Biochemist: This site asks a binder to cover a long, oily strip while accommodating the arginines, lysines and glutamates around it. The target is the small subunit of 3-isopropylmalate dehydratase from a Nitrospinota bacterium.

Its sequence is: MAAATKFSGPALKLGDDINTDVIYPGKYILIYEPGEMKKHLFEGLGEAVAGRVRTGNIIAAGENFGCGSSREQAAGAIRAAGVPAVIAKSFARIFFRNSVNHGLLLITCPEAADAIRDGAEVAVNVRGGEITVGGDTFSFPPLPDFLMEIIDAGGLVAHGKKIIAARKAARGGN

The starting minibinder is: GEERREFERMFKEAEEELIFLIEILERFFEGDDDEFEFEEALMRIFNEFWDEFEDLFEEFMEKRYEWRRRESHR

In silico complex, binder last:
Amino acid sequence: MAAATKFSGPALKLGDDINTDVIYPGKYILIYEPGEMKKHLFEGLGEAVAGRVRTGNIIAAGENFGCGSSREQAAGAIRAAGVPAVIAKSFARIFFRNSVNHGLLLITCPEAADAIRDGAEVAVNVRGGEITVGGDTFSFPPLPDFLMEIIDAGGLVAHGKKIIAARKAARGGN
Amino acid sequence: GEERREFERMFKEAEEELIFLIEILERFFEGDDDEFEFEEALMRIFNEFWDEFEDLFEEFMEKRYEWRRRESHR
Repeated sequence: MAAATKFSGPALKLGDDINTDVIYPGKYILIYEPGEMKKHLFEGLGEAVAGRVRTGNIIAAGENFGCGSSREQAAGAIRAAGVPAVIAKSFARIFFRNSVNHGLLLITCPEAADAIRDGAEVAVNVRGGEITVGGDTFSFPPLPDFLMEIIDAGGLVAHGKKIIAARKAARGGN
Repeated sequence: GEERREFERMFKEAEEELIFLIEILERFFEGDDDEFEFEEALMRIFNEFWDEFEDLFEEFMEKRYEWRRRESHR
């Protein structure tokens, strides 16, 4: 799912230090098909959490979301499940890179992360840099344009192929 | 102001470098039988690019939060 410019949905509120093993267990590392990856999303947090994730759910979390291993499937599974964004106080550096590569939008906004209660309706205006929860509006700085272009394309591979196709068209389609 | 525009210039330069690397890579992998290797190489190039880019990105995100906070105060 390409990143939307405006969207809303119910939050799934998680805590601090949600590591890649609880997001996507390492025993499934050979699975990379999106429909199969999403079946294992949040398996390490138990069925009560994993069973709640639906297309359109916004994940809200605390510090260090995506810490632990460099497993790209953690970001891929979240995107495959139809989550339009993760809002958190902070993200692990490798997880942030992997999320851009897989077209998953990450929003760093400590004030919004603290304000979002589990199940709350969250509205996001990506281009405007705003999150609305319970009548309160929180500002976040949008990502640099070229990173948003990668995310909007659905990830790095899609973005690179799009650039190459546009350049070939300009050269007369060689 | 001026600091914001400096970051915007540096991001534009970084974007241009990434696009240049993608174009070079494409020239090495023309042909149907290279698609999987192209995708792996692209991911590898981006990861190396990110290693150099990351400090600039983190500095920008910290300062942009400050700029947005000032702009929202009236």

How do they meet?

Structural biologist: Two binder helices lie across the target's helices and reach a proline-rich loop and neighboring strands. All structures and binding effects here are computed predictions, with no experimental measurements behind them.

Biochemist: What happens when the starting binder takes E39R and N47L?

Structural biologist: Computed binding goes down sharply. On binder helix 2, E39 originally forms a salt bridge with target K161, and N47 hydrogen-bonds to target R97 and N101. Arginine brings a like charge and leucine cannot make those bonds, so either could hurt, but no reliable pose emerges. The start remains the incumbent, the best design so far, on which each new one is built.

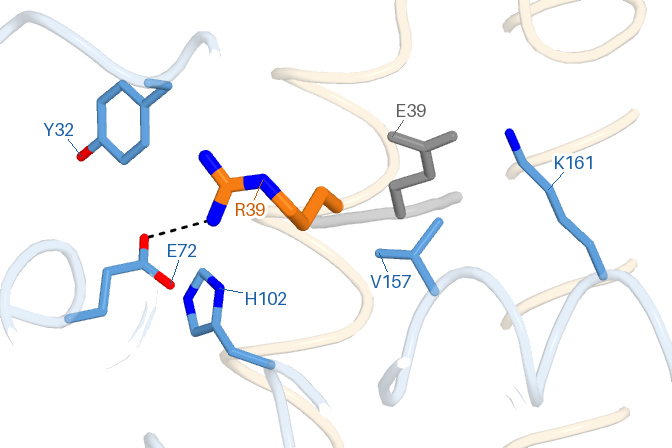
E39R is shown near target V157 and K161, with the old side chain gray, the new one orange and target residues blue. Dashes in these pictures mark polar contacts in a single prediction; the discussion ignores those that don't recur across predictions.

Biochemist: How about E26N with E54Q?

Structural biologist: This design is expected to be a stronger binder. On helix 1, N26 keeps the packing against target I164 but gives up the salt bridge to K168. On helix 2, Q54 still rests against target R93, whose salt bridge passes to binder D55. Neutral amides may suit this very acidic binder, though neither replacement can be credited alone. Both enter the incumbent.

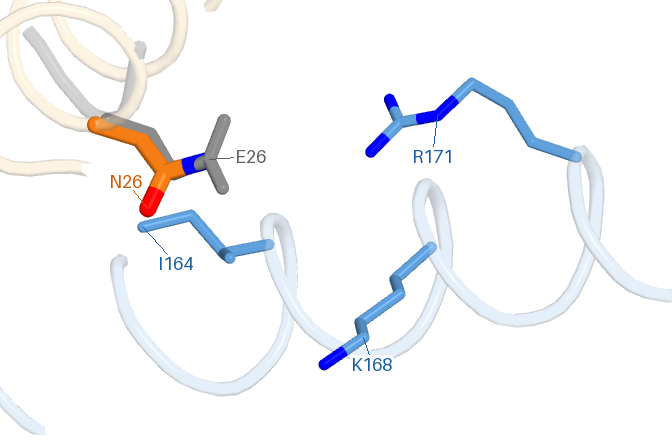
E26N is shown with target I164, K168 and R171.

Biochemist: And F11W together with Q54S?

Structural biologist: Computed binding goes down a long way. On helix 1, F11 lies against target P144 and F146, whereas the larger tryptophan meets P144 and L147. S54 gains a hydrogen bond to target R93, but binder I22 loses target G160 and I164, suggesting that helix 1 sits differently. The incumbent stays.

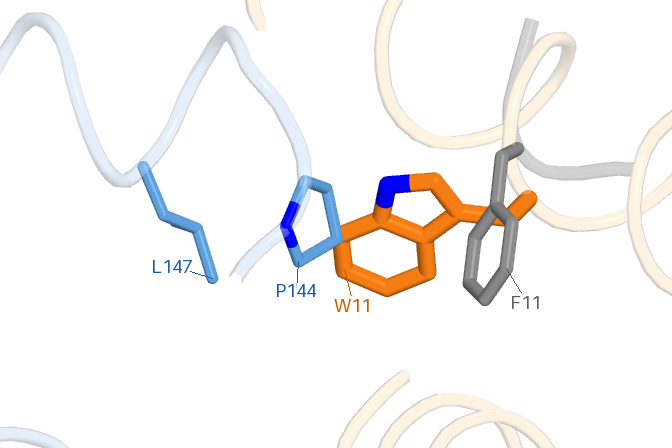
F11W is shown beside target P144 and L147, with the old binder laid onto the new pose.

Biochemist: What do E15W and R68M do?

Structural biologist: They give what is expected to be a weaker binder. W15, on helix 1, keeps target F146, adds H159 and removes a like charge near E149. Late in helix 2, M68 packs along target S139 to P141 but lacks arginine's hydrogen bond to the F140 backbone. That loss may outweigh the added packing, although the effects cannot be separated. Neither is kept.

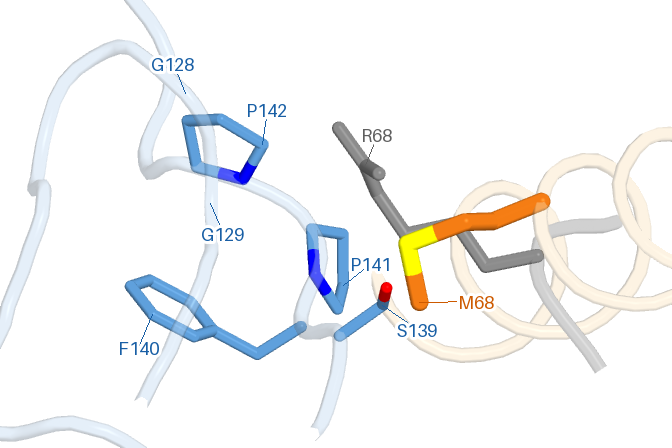
R68M is shown with target S139, F140 and P141.

Biochemist: What about F11W alone?

Structural biologist: Computed binding goes down. Tryptophan again trades target F146 for L147, while binder F53 loses L147, so the bigger ring may displace a neighbor. The decline is smaller than with Q54S included, suggesting that serine carries its own cost. F11 stays.

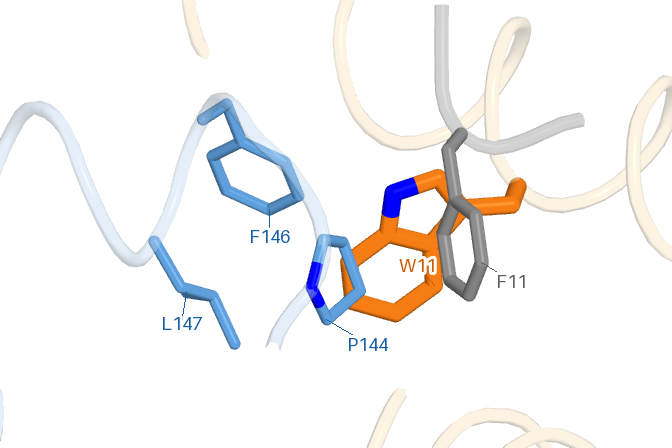
F11W is shown with target P144, F146 and L147.

Biochemist: How does E58M with R68N fare?

Structural biologist: It is expected to be a much weaker binder. On helix 2, M58 offers target R93 only packing in place of a salt bridge. The short N68 merely grazes target F140 and P141, losing the backbone hydrogen bond. Either lost polar interaction could matter, and both replacements are dropped.

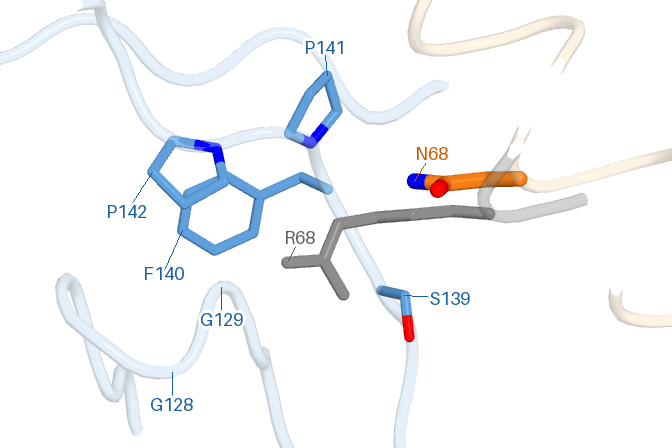
R68N is shown near target S139, F140 and P141.

Biochemist: Suppose E39Y accompanies N47L.

Structural biologist: Computed binding goes down steeply, and the binder cannot be placed with confidence. Tyrosine cannot reproduce the salt bridge to target K161, and leucine again removes the amide that bonds to R97 and N101. N47L is common to both unresolved designs, making it a suspect without isolating it. The incumbent holds.

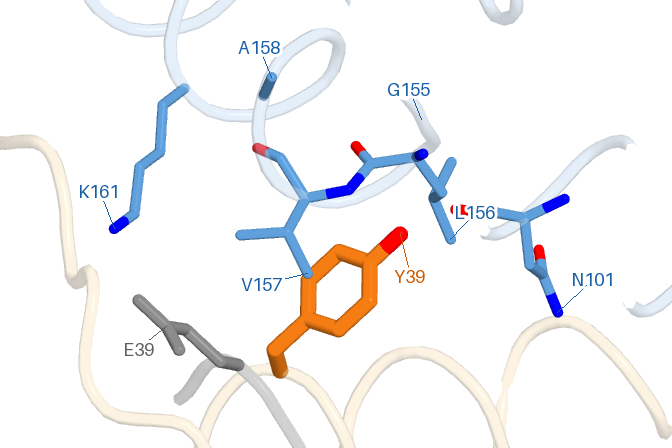
E39Y is shown near target V157 and K161, with the variant laid onto the earlier design's pose.

Biochemist: And E39N by itself?

Structural biologist: Computed binding is essentially unchanged. Asparagine keeps contact with target V157 but loses K161, so that salt bridge appears dispensable. This adds to the suspicion about N47L, though arginine or tyrosine at 39 could still do harm. The incumbent keeps E39.

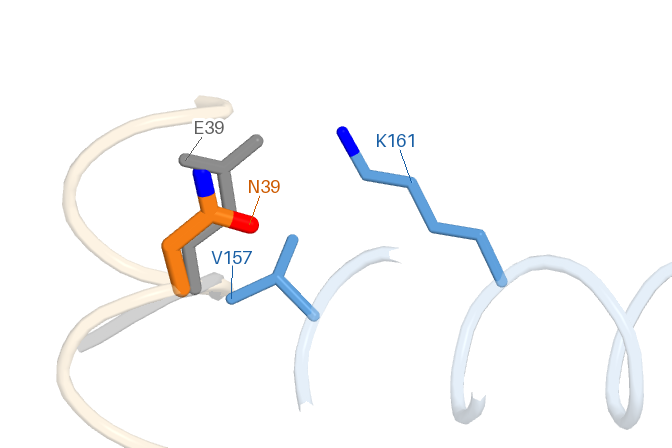
E39N is shown with target V157 and K161.

Biochemist: What comes of L18F and W50F?

Structural biologist: A far weaker binder is expected. On helix 1, L18 only brushes target F146 and I150, while F18 packs against F146 and L156. In the middle of helix 2, F50 retains tryptophan's partners, target F96, R97 and L147, with a smaller ring. Binder F11, I22 and F60 each lose contact with part of the target, hinting at a shifted fit. Neither replacement is adopted.

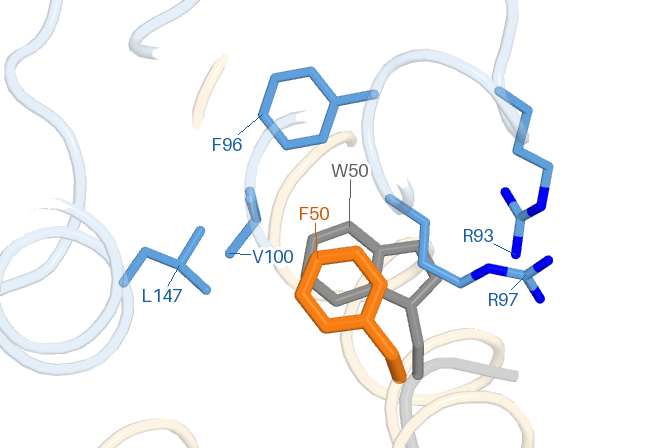
W50F is shown among target F96, R97, V100 and L147.

Biochemist: What does R64F do?

Structural biologist: Computed binding goes up. In the incumbent, R64 on helix 2 touches just target P141, whereas phenylalanine spreads across S139, F140 and P141. A flat, nonpolar ring plausibly covers this strand and proline better than a flexible, charged chain. Binder W50 also gains target V100, although F11, F57 and F60 lose some packing. R64F joins the incumbent.

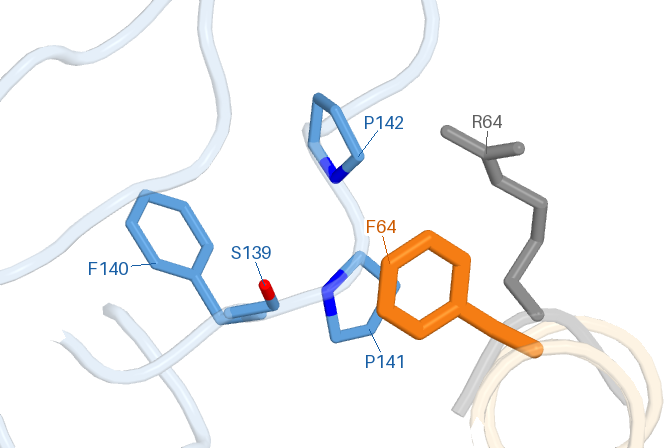
R64F is shown with target S139, F140, P141 and P142.

Biochemist: How about F57S with R68K?

Structural biologist: The design is expected to be a much weaker binder. F57, on helix 2, packs against target F96, L143 and P144, while serine makes no lasting contact. K68 preserves what arginine does in this incumbent, a salt bridge to target E111 and a hydrogen bond to the S139 backbone. The missing ring is the likelier cause, though it is not isolated. Both are discarded.

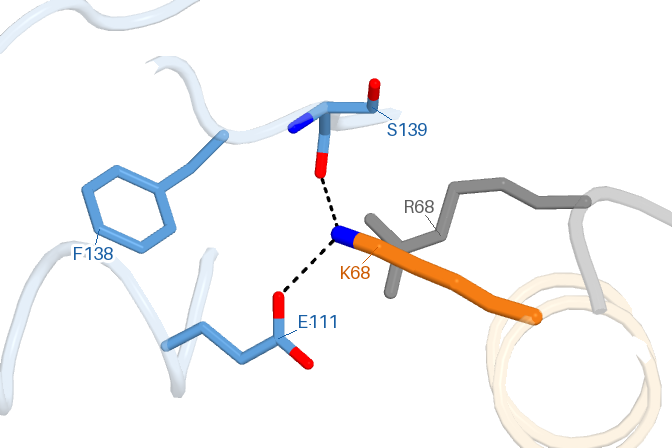
R68K is shown with target E111, F138 and S139.

Biochemist: And W50F alone?

Structural biologist: Computed binding goes down heavily. Phenylalanine still meets target F96, R97 and L147 but no longer reaches V100. Tryptophan's broader ring probably fills this space better, so staying aromatic is not enough. This replacement could also account for much of the drop when paired with L18F. W50 stays.

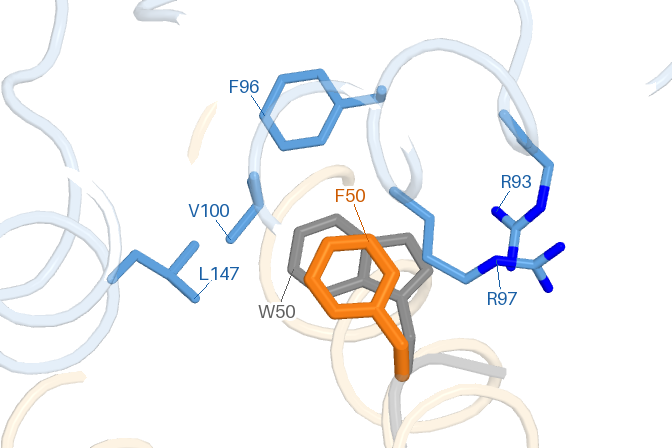
W50F is shown with target R93, F96, R97, V100 and L147.

Biochemist: What about F11Y and Q54Y?

Structural biologist: Together they are expected to make a far weaker binder. Y11 keeps target P144 and adds L147, while Y54 keeps R93 and adds F96. These gains do not explain the decline. Extra bulk or a poorly placed hydroxyl is possible, but the incumbent stands without a clear culprit.

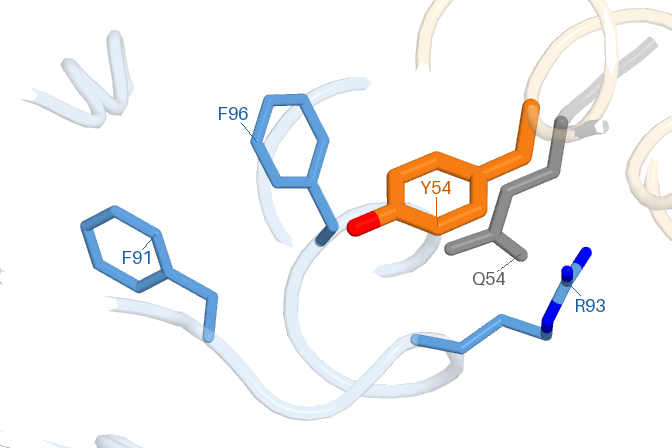
Q54Y is shown with target F91, R93 and F96.

Biochemist: How do N26L and M43N turn out?

Structural biologist: Computed binding goes down. L26 touches target I164 just as asparagine does. On helix 2, however, M43 packs against target N101, L156 and V157, while the shorter, polar N43 only skims N101 and L156. Binder I19 and I22 also lose their packing. Removing methionine looks the likelier cause, and neither replacement is carried forward.

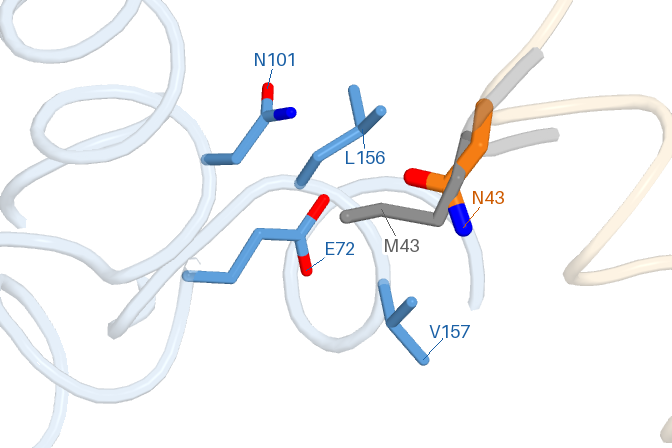
M43N is shown with target N101, L156 and V157.

Biochemist: What happens with R27D and F60Y?

Structural biologist: A stronger binder is expected. On helix 1, R27 sits near the like charge of target R171, and aspartate removes that pairing without making a steady contact. On helix 2, Y60 keeps the packing on target P141 and adds a hydrogen bond to the P142 backbone, a natural job for its hydroxyl. Either could help, even though binder W50 loses target V100. Both enter the incumbent.

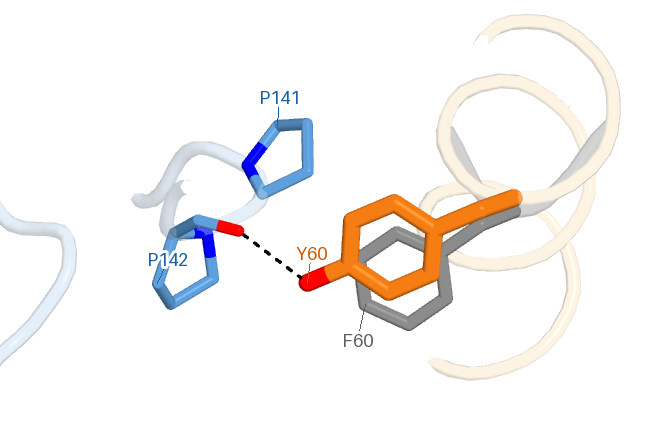
F60Y is shown with target P141 and P142.

Biochemist: And F11M with M61V?

Structural biologist: Computed binding goes down substantially. M11 makes only glancing contact with target P144, where the ring had packed. V61, on helix 2, keeps target P141 and adds T108, but branched valine is less suited to a helix. Binder I19 and I22 also lose contacts, so helix 1 may loosen. Responsibility is unclear, and the incumbent is unchanged.

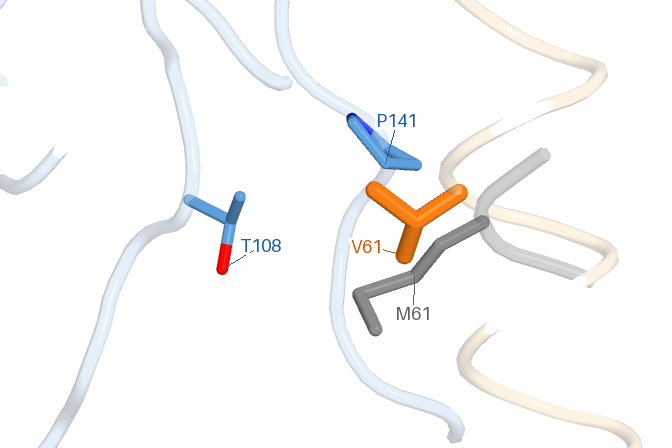
M61V is shown with target T108 and P141.

Biochemist: What does L18F do alone?

Structural biologist: It is expected to be a weaker binder. L18 now packs against target F146, and phenylalanine adds L156, but binder I22 again loses target G160. The larger side chain may prop helix 1 away from the surface. Leucine is retained.

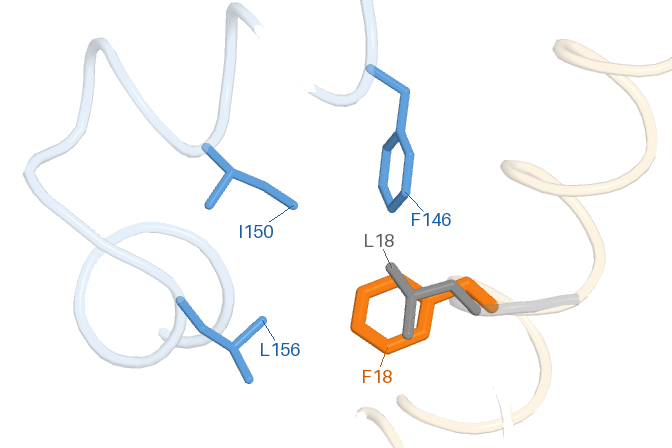
L18F is shown with target F146, I150 and L156.

Biochemist: And L18F combined with R44A?

Structural biologist: Computed binding goes down relative to the incumbent. Position 44, on helix 2, has no steady target contact as arginine or alanine. F18 again reaches target L156 while binder I22 loses G160, and binder N47 also loses its hydrogen bond to target N101. L18F may explain the decline by itself. Neither is kept.

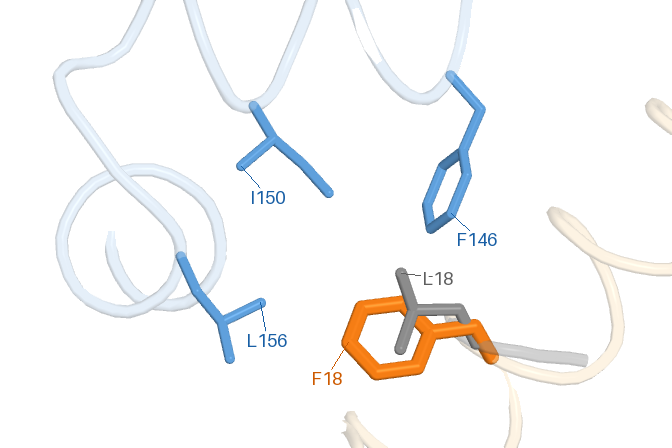
L18F is shown beside target F146, I150 and L156 in the design that also carries R44A.

Biochemist: Which design is best overall?

Structural biologist: The incumbent carrying E26N, R27D, E54Q, F60Y and R64F. It is expected to be a much stronger binder than the start, and its interface is predicted with confidence.

Its sequence is: GEERREFERMFKEAEEELIFLIEILNDFFEGDDDEFEFEEALMRIFNEFWDEFQDLFEEYMEKFYEWRRRESHR

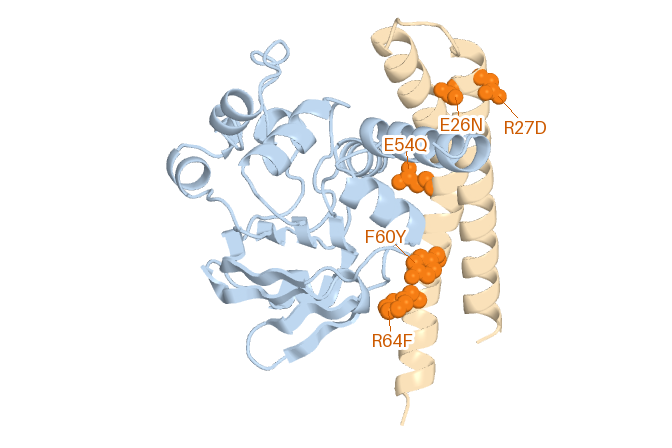
The whole final complex is shown with the target pale blue, the binder pale orange and side chains that differ from the start as orange spheres.

Biochemist: So what does this target want from a binder?

Structural biologist: The predictions favor nonpolar side chains of well-matched size. The clearest cases are binder W50 against target F96, R97 and L147, F11 against P144, L18 against F146, and F64 across S139 to P141. Paired replacements also support keeping binder F57 by the proline-rich loop and M43 against target L156 and V157.

Around that packing, they tentatively favor polar groups with suitable partners: binder N47 for target R97 and N101, Y60 for the P142 backbone, R68 for E111 and the adjacent strand, and acids at 55 and 58 for R93. Neutral amides suit binder positions 26 and 54 as a pair, and the salt bridge from 39 appears optional. They argue against shrinking W50, enlarging F11 or L18 and, less certainly, placing a positive charge at 27 near target R171.